Mutating a minibinder against 8-oxo-dGTP diphosphatase

The target was 8-oxo-dGTP diphosphatase from Candidatus Pelagibacterales, with this sequence: MKIIYVSSCLLKKSNKVLITSRPKGKFLSGFWELPGGKLFNNESFEDCAVRELYEEIGVNINKTDLKNIDLITHRYKKNIIVMMIYLVEYWSGKIKLKEKQQLNWINAKQTKQFNFLPGSQMVFDRIYENYYKFFK

The starting design was an 87-residue minibinder: SIVRKVISALKSPDTSPKSMQRAIFLVAEVAEEMENEPIAERLIQLAAKLFSRAREARNNGSSNRRAVRKDFRELMDILRSIMAEEQ

Backbone model:
Amino acid sequence: MKIIYVSSCLLKKSNKVLITSRPKGKFLSGFWELPGGKLFNNESFEDCAVRELYEEIGVNINKTDLKNIDLITHRYKKNIIVMMIYLVEYWSGKIKLKEKQQLNWINAKQTKQFNFLPGSQMVFDRIYENYYKFFK
Amino acid sequence: SIVRKVISALKSPDTSPKSMQRAIFLVAEVAEEMENEPIAERLIQLAAKLFSRAREARNNGSSNRRAVRKDFRELMDILRSIMAEEQ
């Protein structure tokens, strides 16, 4: 069994959060996820979040603007995924899709319209009871 | 030993995000070396729950104290069992 560490980010604008699609022609095409990725060796969760947001969508985040709102675990095959969830309300730069993916800004009602990867689905399931406060 | 470091980290009054993340990494290091994968997975799950409860306490001033005590007790029991086997 191996532990894989992941940072995922809820970029919030007004009552909506950013989701991105899996690129067309890739494994699990048609699924959506929160922006983020795996930690490098000796990388902090915060440094990973900043790096992945820049790499994937071109935005710059100060680490002090990352608000940890959850830590979730789930099994995927032989591995345990440990996923740190950050709320991000402030960033600089324009969002630029650096891969062949799509994006959507969604509110709480729209979360049920999308197929999320397991980790991202758990994030939305976990915040459902607080969704009015989170998404308002 | 690494288990002793984990126990020390979990008993620390320092519940800052950085200290709790260090505790998660230490718990994960123990879990990766365990032969009993269901117990190793449970260990990680318990650590994640405690991390979230510490965050809730910092942000809201309170959390479910009964659930926290139960989860902490179970986590410590697993760690102490591992430490006893290391003897």
């Amino acid at each position: 069994m191996k532990i894989i560490y992941v940072s995922s980010c809820l970029l919030k604008k007004s009552n909506k959060v950013l989701i991105t699609s899996r690129p067309k022609g890739k494994f699990l095409s048609g699924f959506w996820e929160l922006p983020g990725g795996k930690l490098f060796n000796n990388e902090s969760f915060e440094d990973c979040a900043v790096r992945e947001l820049y790499e994937e969508i071109g935005v710059n985040i100060n680490k002090t603007d990352l608000k940890n709102i959850d830590l979730i675990t789930h099994r995927y095959k032989k591995n345990i995924i440990v996923m740190m969830i950050y709320l991000v309300e402030y960033w600089s730069g324009k969002i630029k899709l650096k891969e062949k993916q799509q994006l959507n800004w969604i509110n709480a009602k729209q979360t049920k319209q999308f197929n999320f990867l397991p980790g991202s689905q758990m994030v939305f399931d976990r915040i459902y009871e607080n969704y009015y406060k989170f998404f308002k | 030993s690494i288990v002793r470091k984990v126990i020390s980290a979990l008993k620390s009054p320092d519940t800052s995000p950085k200290s709790m993340q260090r505790a998660i990494f230490l718990v994960a290091e123990v879990a990766e070396e365990m032969e009993n994968e269901p117990i190793a997975e449970r260990l990680i799950q318990l650590a994640a729950k405690l991390f979230s409860r510490a965050r809730e306490a910092r942000n809201n001033g309170s959390s479910n104290r009964r659930a926290v005590r139960k989860d902490f007790r179970e986590l410590m029991d697993i760690l102490r069992s591992i430490m006893a086997e290391e003897q």

The site lay mainly on the target's strands, where I3, Y5, L71 and M84 joined nearby M1, L39 and F45 in a largely hydrophobic surface. Polar target residues, including E46, N68, D70 and R75, lay around it. The binder covered this surface with its second and third helices.

All structures and binding effects described here were computed, not measured. Each variant was built on the best design so far, called the working design, and compared with it. Mutations always refer to the binder.

E37S gave a much poorer predicted binder. The glutamate, on helix 3, had packed against target M1 and hydrogen-bonded to its backbone, whereas serine only grazed target R75. It was probably too short to hold this end of the site.

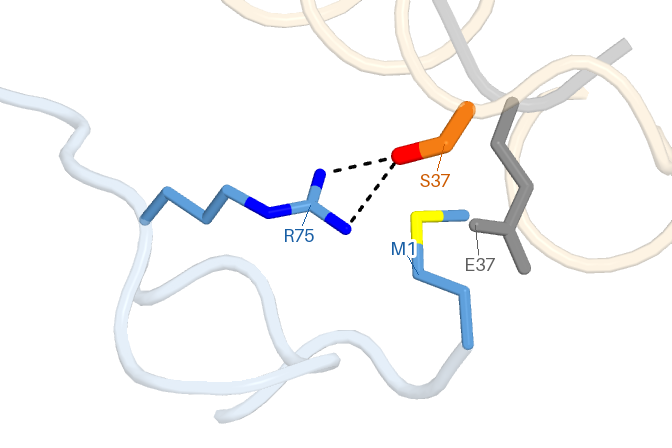
E37S near target M1 and R75, with the old side chain gray, the new one orange and target residues blue. Here and below, any dashes link polar atoms that lie close in one sampled model; a bond that most other predictions lack is treated as absent in the text.

A28S made a better predicted binder and entered the working design. On helix 2, serine kept alanine's packing against target I3 and Y5 and added a hydrogen bond to Y5. Binder S52 also gained a bond to the backbone of target L71, and binder I44 shifted from target T73 to I80. The small hydroxyl may have helped by finding a partner without crowding its neighbors.

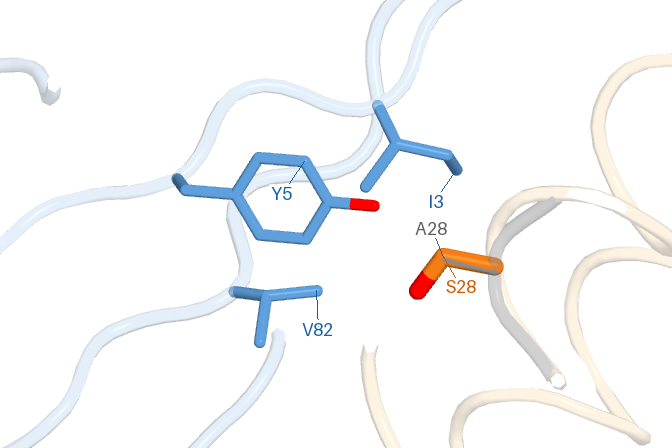
A28S with target I3, Y5 and V82.

With E32D, the design became a much poorer predicted binder. E32, on helix 2, had lain against target I3 and hydrogen-bonded to its backbone. Aspartate scarcely reached target M1 and I3, and binder A48 lost contact with target L71. The charge was unchanged, so side-chain length was the likely issue.

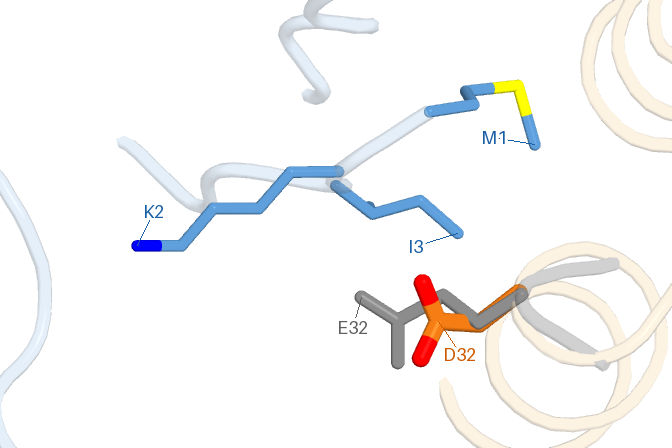
E32D beside target M1, K2 and I3.

The Q45R variant was a poorer predicted binder. Glutamine on helix 3 had only brushed target T73, while arginine hydrogen-bonded to both its side chain and its backbone. The new bonds did not explain the result, though placing a positive charge near target R75 may have carried a cost.

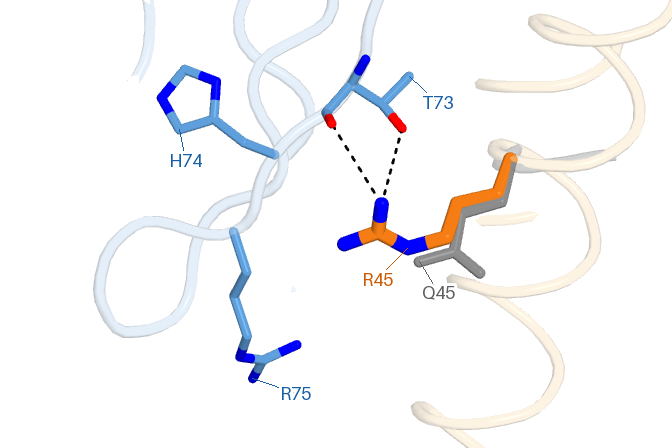
Q45R with target T73, H74 and R75.

F25Y produced a much poorer predicted binder. Phenylalanine on helix 2 had nestled among target Y5, L39 and F45, and tyrosine kept Y5 and F45. Despite some new contacts elsewhere, binder Q21 lost its hold on target E46 and M84, and binder E32 lost its backbone hydrogen bond. The added hydroxyl may have fitted badly in this hydrophobic patch and displaced the helix.

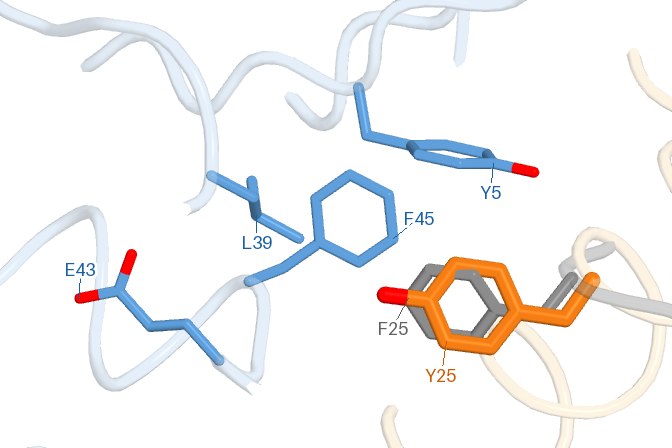
F25Y among target Y5, L39, E43 and F45.

A40L resulted in a much poorer predicted binder. Alanine on helix 3 had sat against target M1. The leucine variant could not be placed reliably on the target, so its contacts were unknown, but a lack of room is a plausible cause.

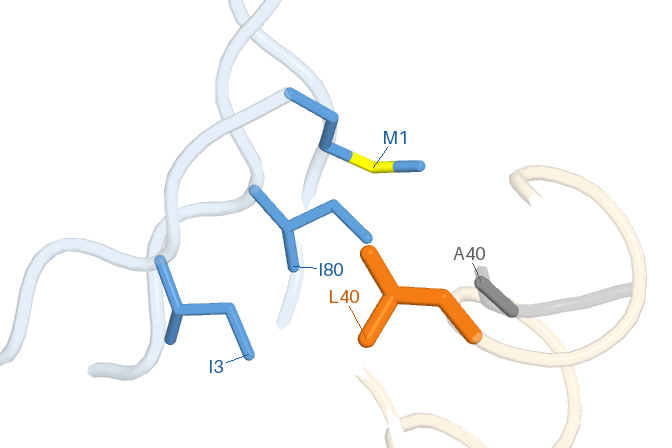
A40L near target M1, I3 and I80.

E37N yielded a poorer predicted binder. Asparagine made no lasting target contact, giving up glutamate's packing and hydrogen bond at M1, and binder S52 lost its bonds to target D70 and L71. Together with E37S, this suggested that a short, neutral side chain could not replace glutamate's reach or charge.

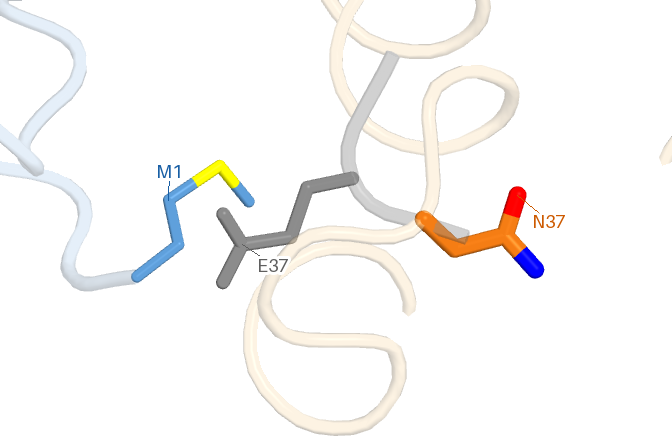
E37N beside target M1.

Introducing I24L gave a poorer predicted binder. Both isomers packed from helix 2 against target L71, but with leucine, binder I44 left target I80 and binder S52 lost its bonds to target D70 and L71. Moving the side-chain branch may have altered how the neighboring helix sat.

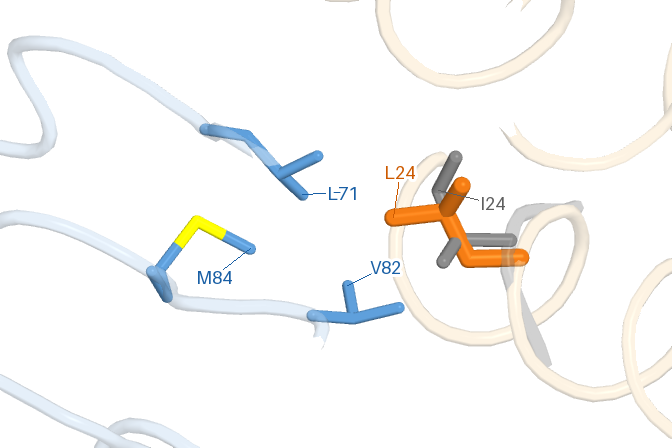
I24L with target L71, V82 and M84.

The F51M variant was a much poorer predicted binder. The ring on helix 3 had spanned target N68, L71 and M84, while methionine made only glancing contact with L71. Binder S52 also lost its bond to the L71 backbone. A flexible chain apparently could not fill the space as a flat ring did.

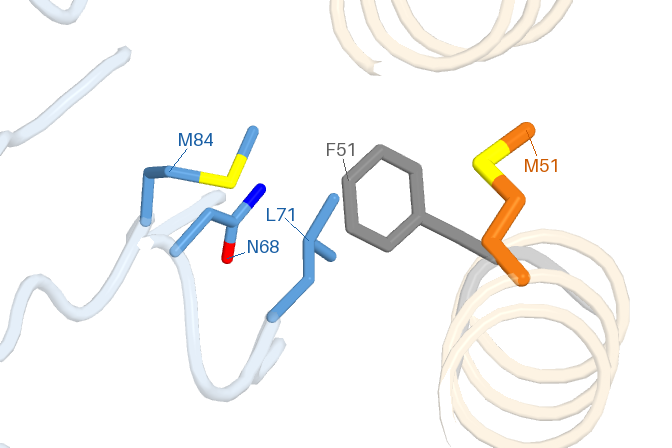
F51M against target N68, L71 and M84.

With R55L, the design became a better predicted binder, and the mutation was kept alongside A28S. Arginine on helix 3 had packed against target N68 and I69 and hydrogen-bonded to their backbones. Leucine gave up those bonds but extended the packing to target D70, while binder N59 picked up a bond to the N68 backbone. A compact, helix-favoring side chain may have seated this end of the helix better.

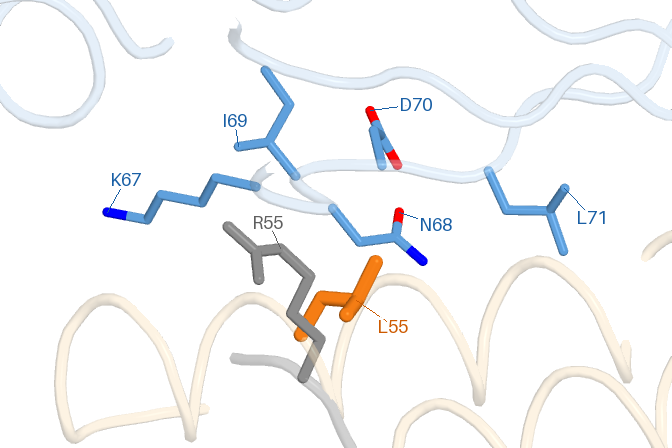
R55L along target K67, N68, I69, D70 and L71.

S28I made an about equally good predicted binder, so serine stayed. In the current working design, S28 touched target I3 and Y5 without a steady hydrogen bond, and isoleucine touched only Y5. Binder F25 gained target L71 and M84, while binder Q21 and I24 lost contacts. These changes may have cancelled out, and the hydroxyl was evidently not essential.

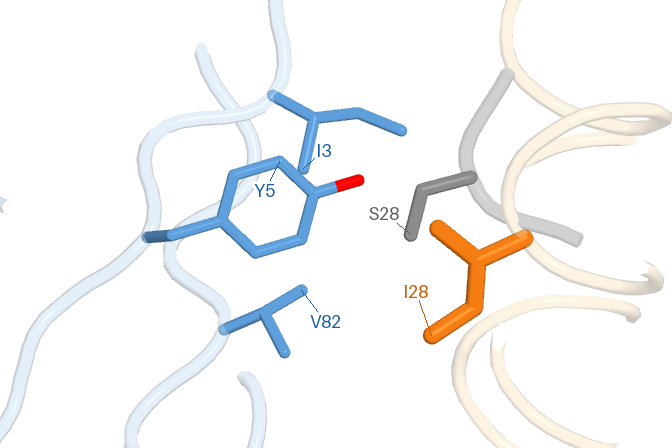
S28I with target I3, Y5 and V82.

F25I left the design neither a better nor a poorer predicted binder, and it was not kept. Isoleucine retained target F45 but not Y5 or L39, and binder Q21 gained a hydrogen bond to target Y86. Set beside F25Y, this suggested that the position tolerated a smaller hydrophobic group more readily than a longer, polar-tipped one.

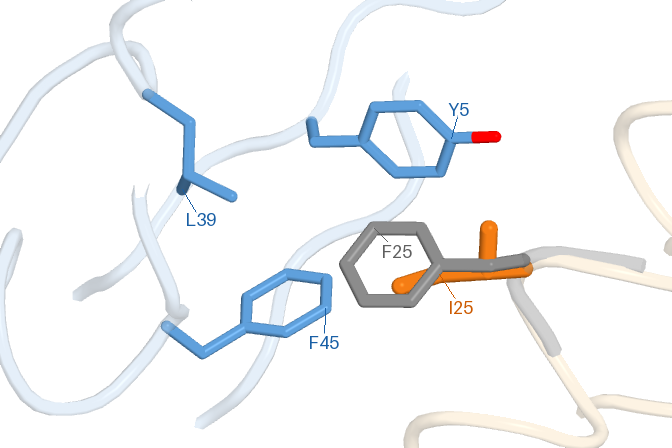
F25I near target Y5, L39 and F45.

The Q21K variant was a comparable predicted binder, and glutamine remained. Lysine on helix 2 replaced the hydrogen bond to target E46 with a salt bridge and kept packing on M84, though not on F45. The charge pair brought no clear gain, perhaps because charged groups must shed water to meet.

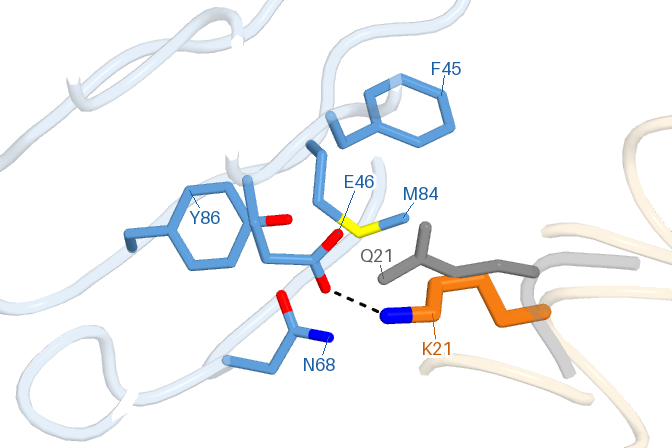
Q21K with target F45, E46, N68, M84 and Y86.

A31Y gave a much poorer predicted binder. Alanine on helix 2 had hardly met target M1, whereas tyrosine packed against M1, I3 and I80. Farther away, binder Q21 lost its bond to target E46 and binder A48 left target L71. The bulky ring may have gained local contact by tilting the rest of the binder.

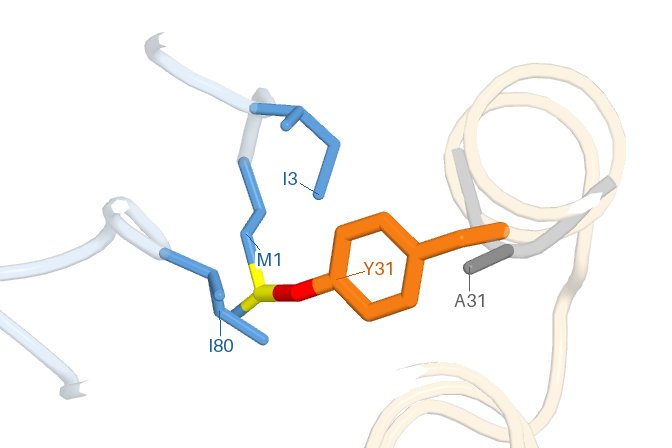
A31Y against target M1, I3 and I80.

F51Y produced a better predicted binder and joined A28S and R55L in the working design. Tyrosine preserved the ring's packing on target L71 and M84 and added a hydrogen bond to N68, while the bond from binder S28 to target Y5 was present again. The same substitution had been costly at position 25, but here the hydroxyl had a polar partner, which probably made the difference.

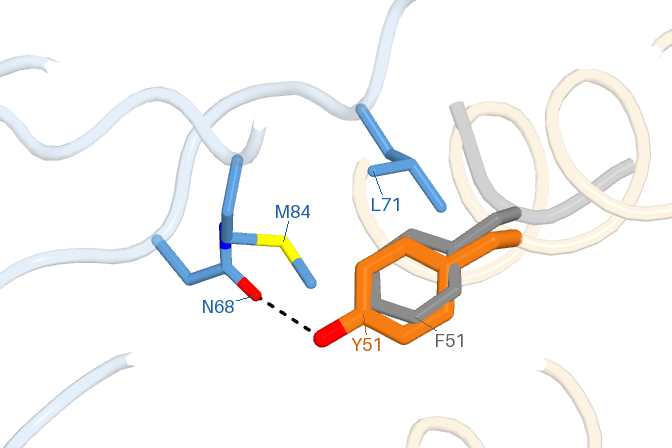
F51Y against target N68, L71 and M84.

With V27I, the design became a poorer predicted binder. Neither residue at this helix 2 position made a persistent target contact, so the interface offered no explanation. The extra carbon may have disturbed the binder's own packing.

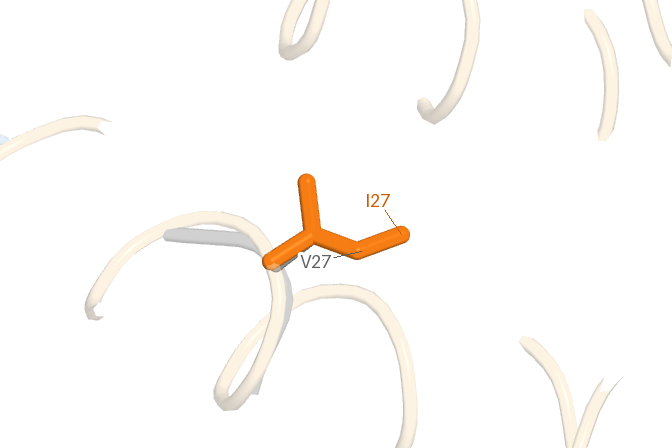
V27I, with no target residue close enough to be drawn.

I24L, tried on the updated working design, made a much poorer predicted binder. Leucine again touched target L71 as isoleucine had, but binder E37 and A40 lost their packing on target M1, and binder A48 lost L71. In both backgrounds the losses fell on helix 3, suggesting that isoleucine's shape helped position it.

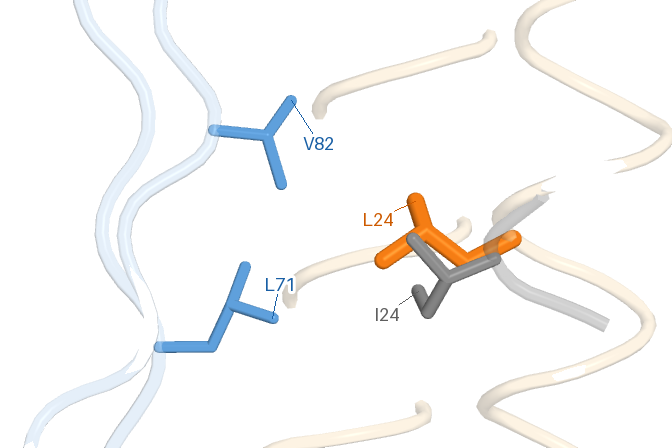
I24L with target L71 and V82.

E35A yielded a much poorer predicted binder. The position lay in the loop between helices 2 and 3, and neither side chain engaged the target consistently. Contacts did not account for the drop, though an effect on loop shape or overall charge was possible.

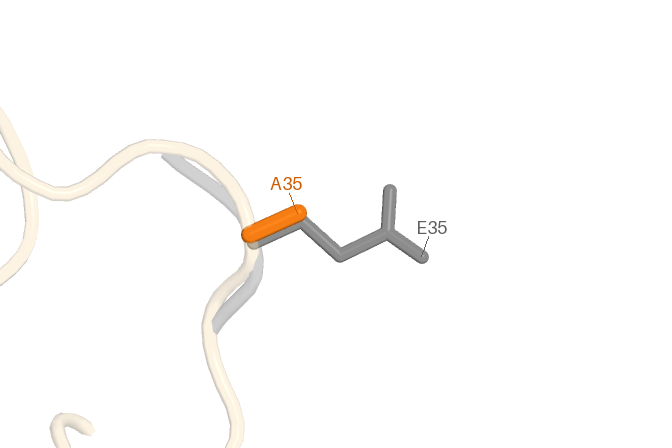
E35A, with no target residue near enough to be shown.

The best design overall was A28S/F51Y/R55L, a much better predicted binder than the starting design, with a confidently modelled interface.

Its sequence was: SIVRKVISALKSPDTSPKSMQRAIFLVSEVAEEMENEPIAERLIQLAAKLYSRALEARNNGSSNRRAVRKDFRELMDILRSIMAEEQ

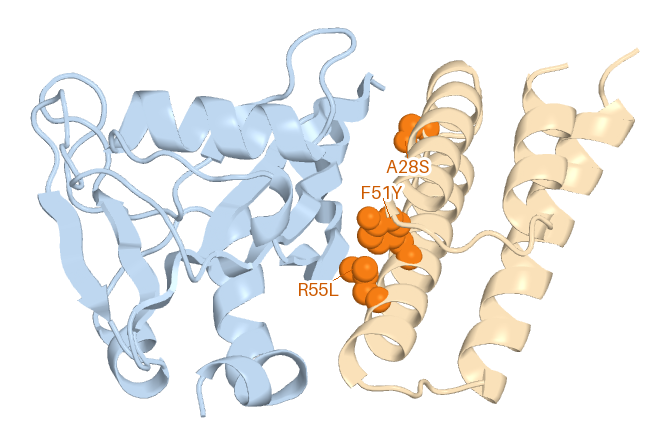
The final complex, with the target pale blue, the binder pale orange and the side chains that differ from the start as orange spheres.

The predictions favored a closely fitted hydrophobic center. At binder position 51, that meant an aromatic ring over target L71 and M84, ideally tyrosine reaching N68. Position 24 called for isoleucine against target L71, and position 25 for a nonpolar side chain, phenylalanine or isoleucine, against target F45. Serine suited position 28 beside target Y5, though isoleucine did about as well, and leucine was preferred to arginine at 55, along target N68 to D70.

Around that center, the predictions favored polar side chains with enough reach: glutamate at binder position 32 for the backbone of target I3, glutamate at 37 for target M1 and, in the final model, R75, and glutamine or lysine at 21 for target E46. Binder E41, paired with target R75, and S52, bonded to target D70 and L71, also carried the interface but were never varied.

The predictions argued against shortening E32 or E37, putting bulky groups at 31 or 40 near target M1, and introducing tyrosine at 25 or arginine at 45. They also favored keeping binder V27 and E35, which mattered despite making no steady contact with the target.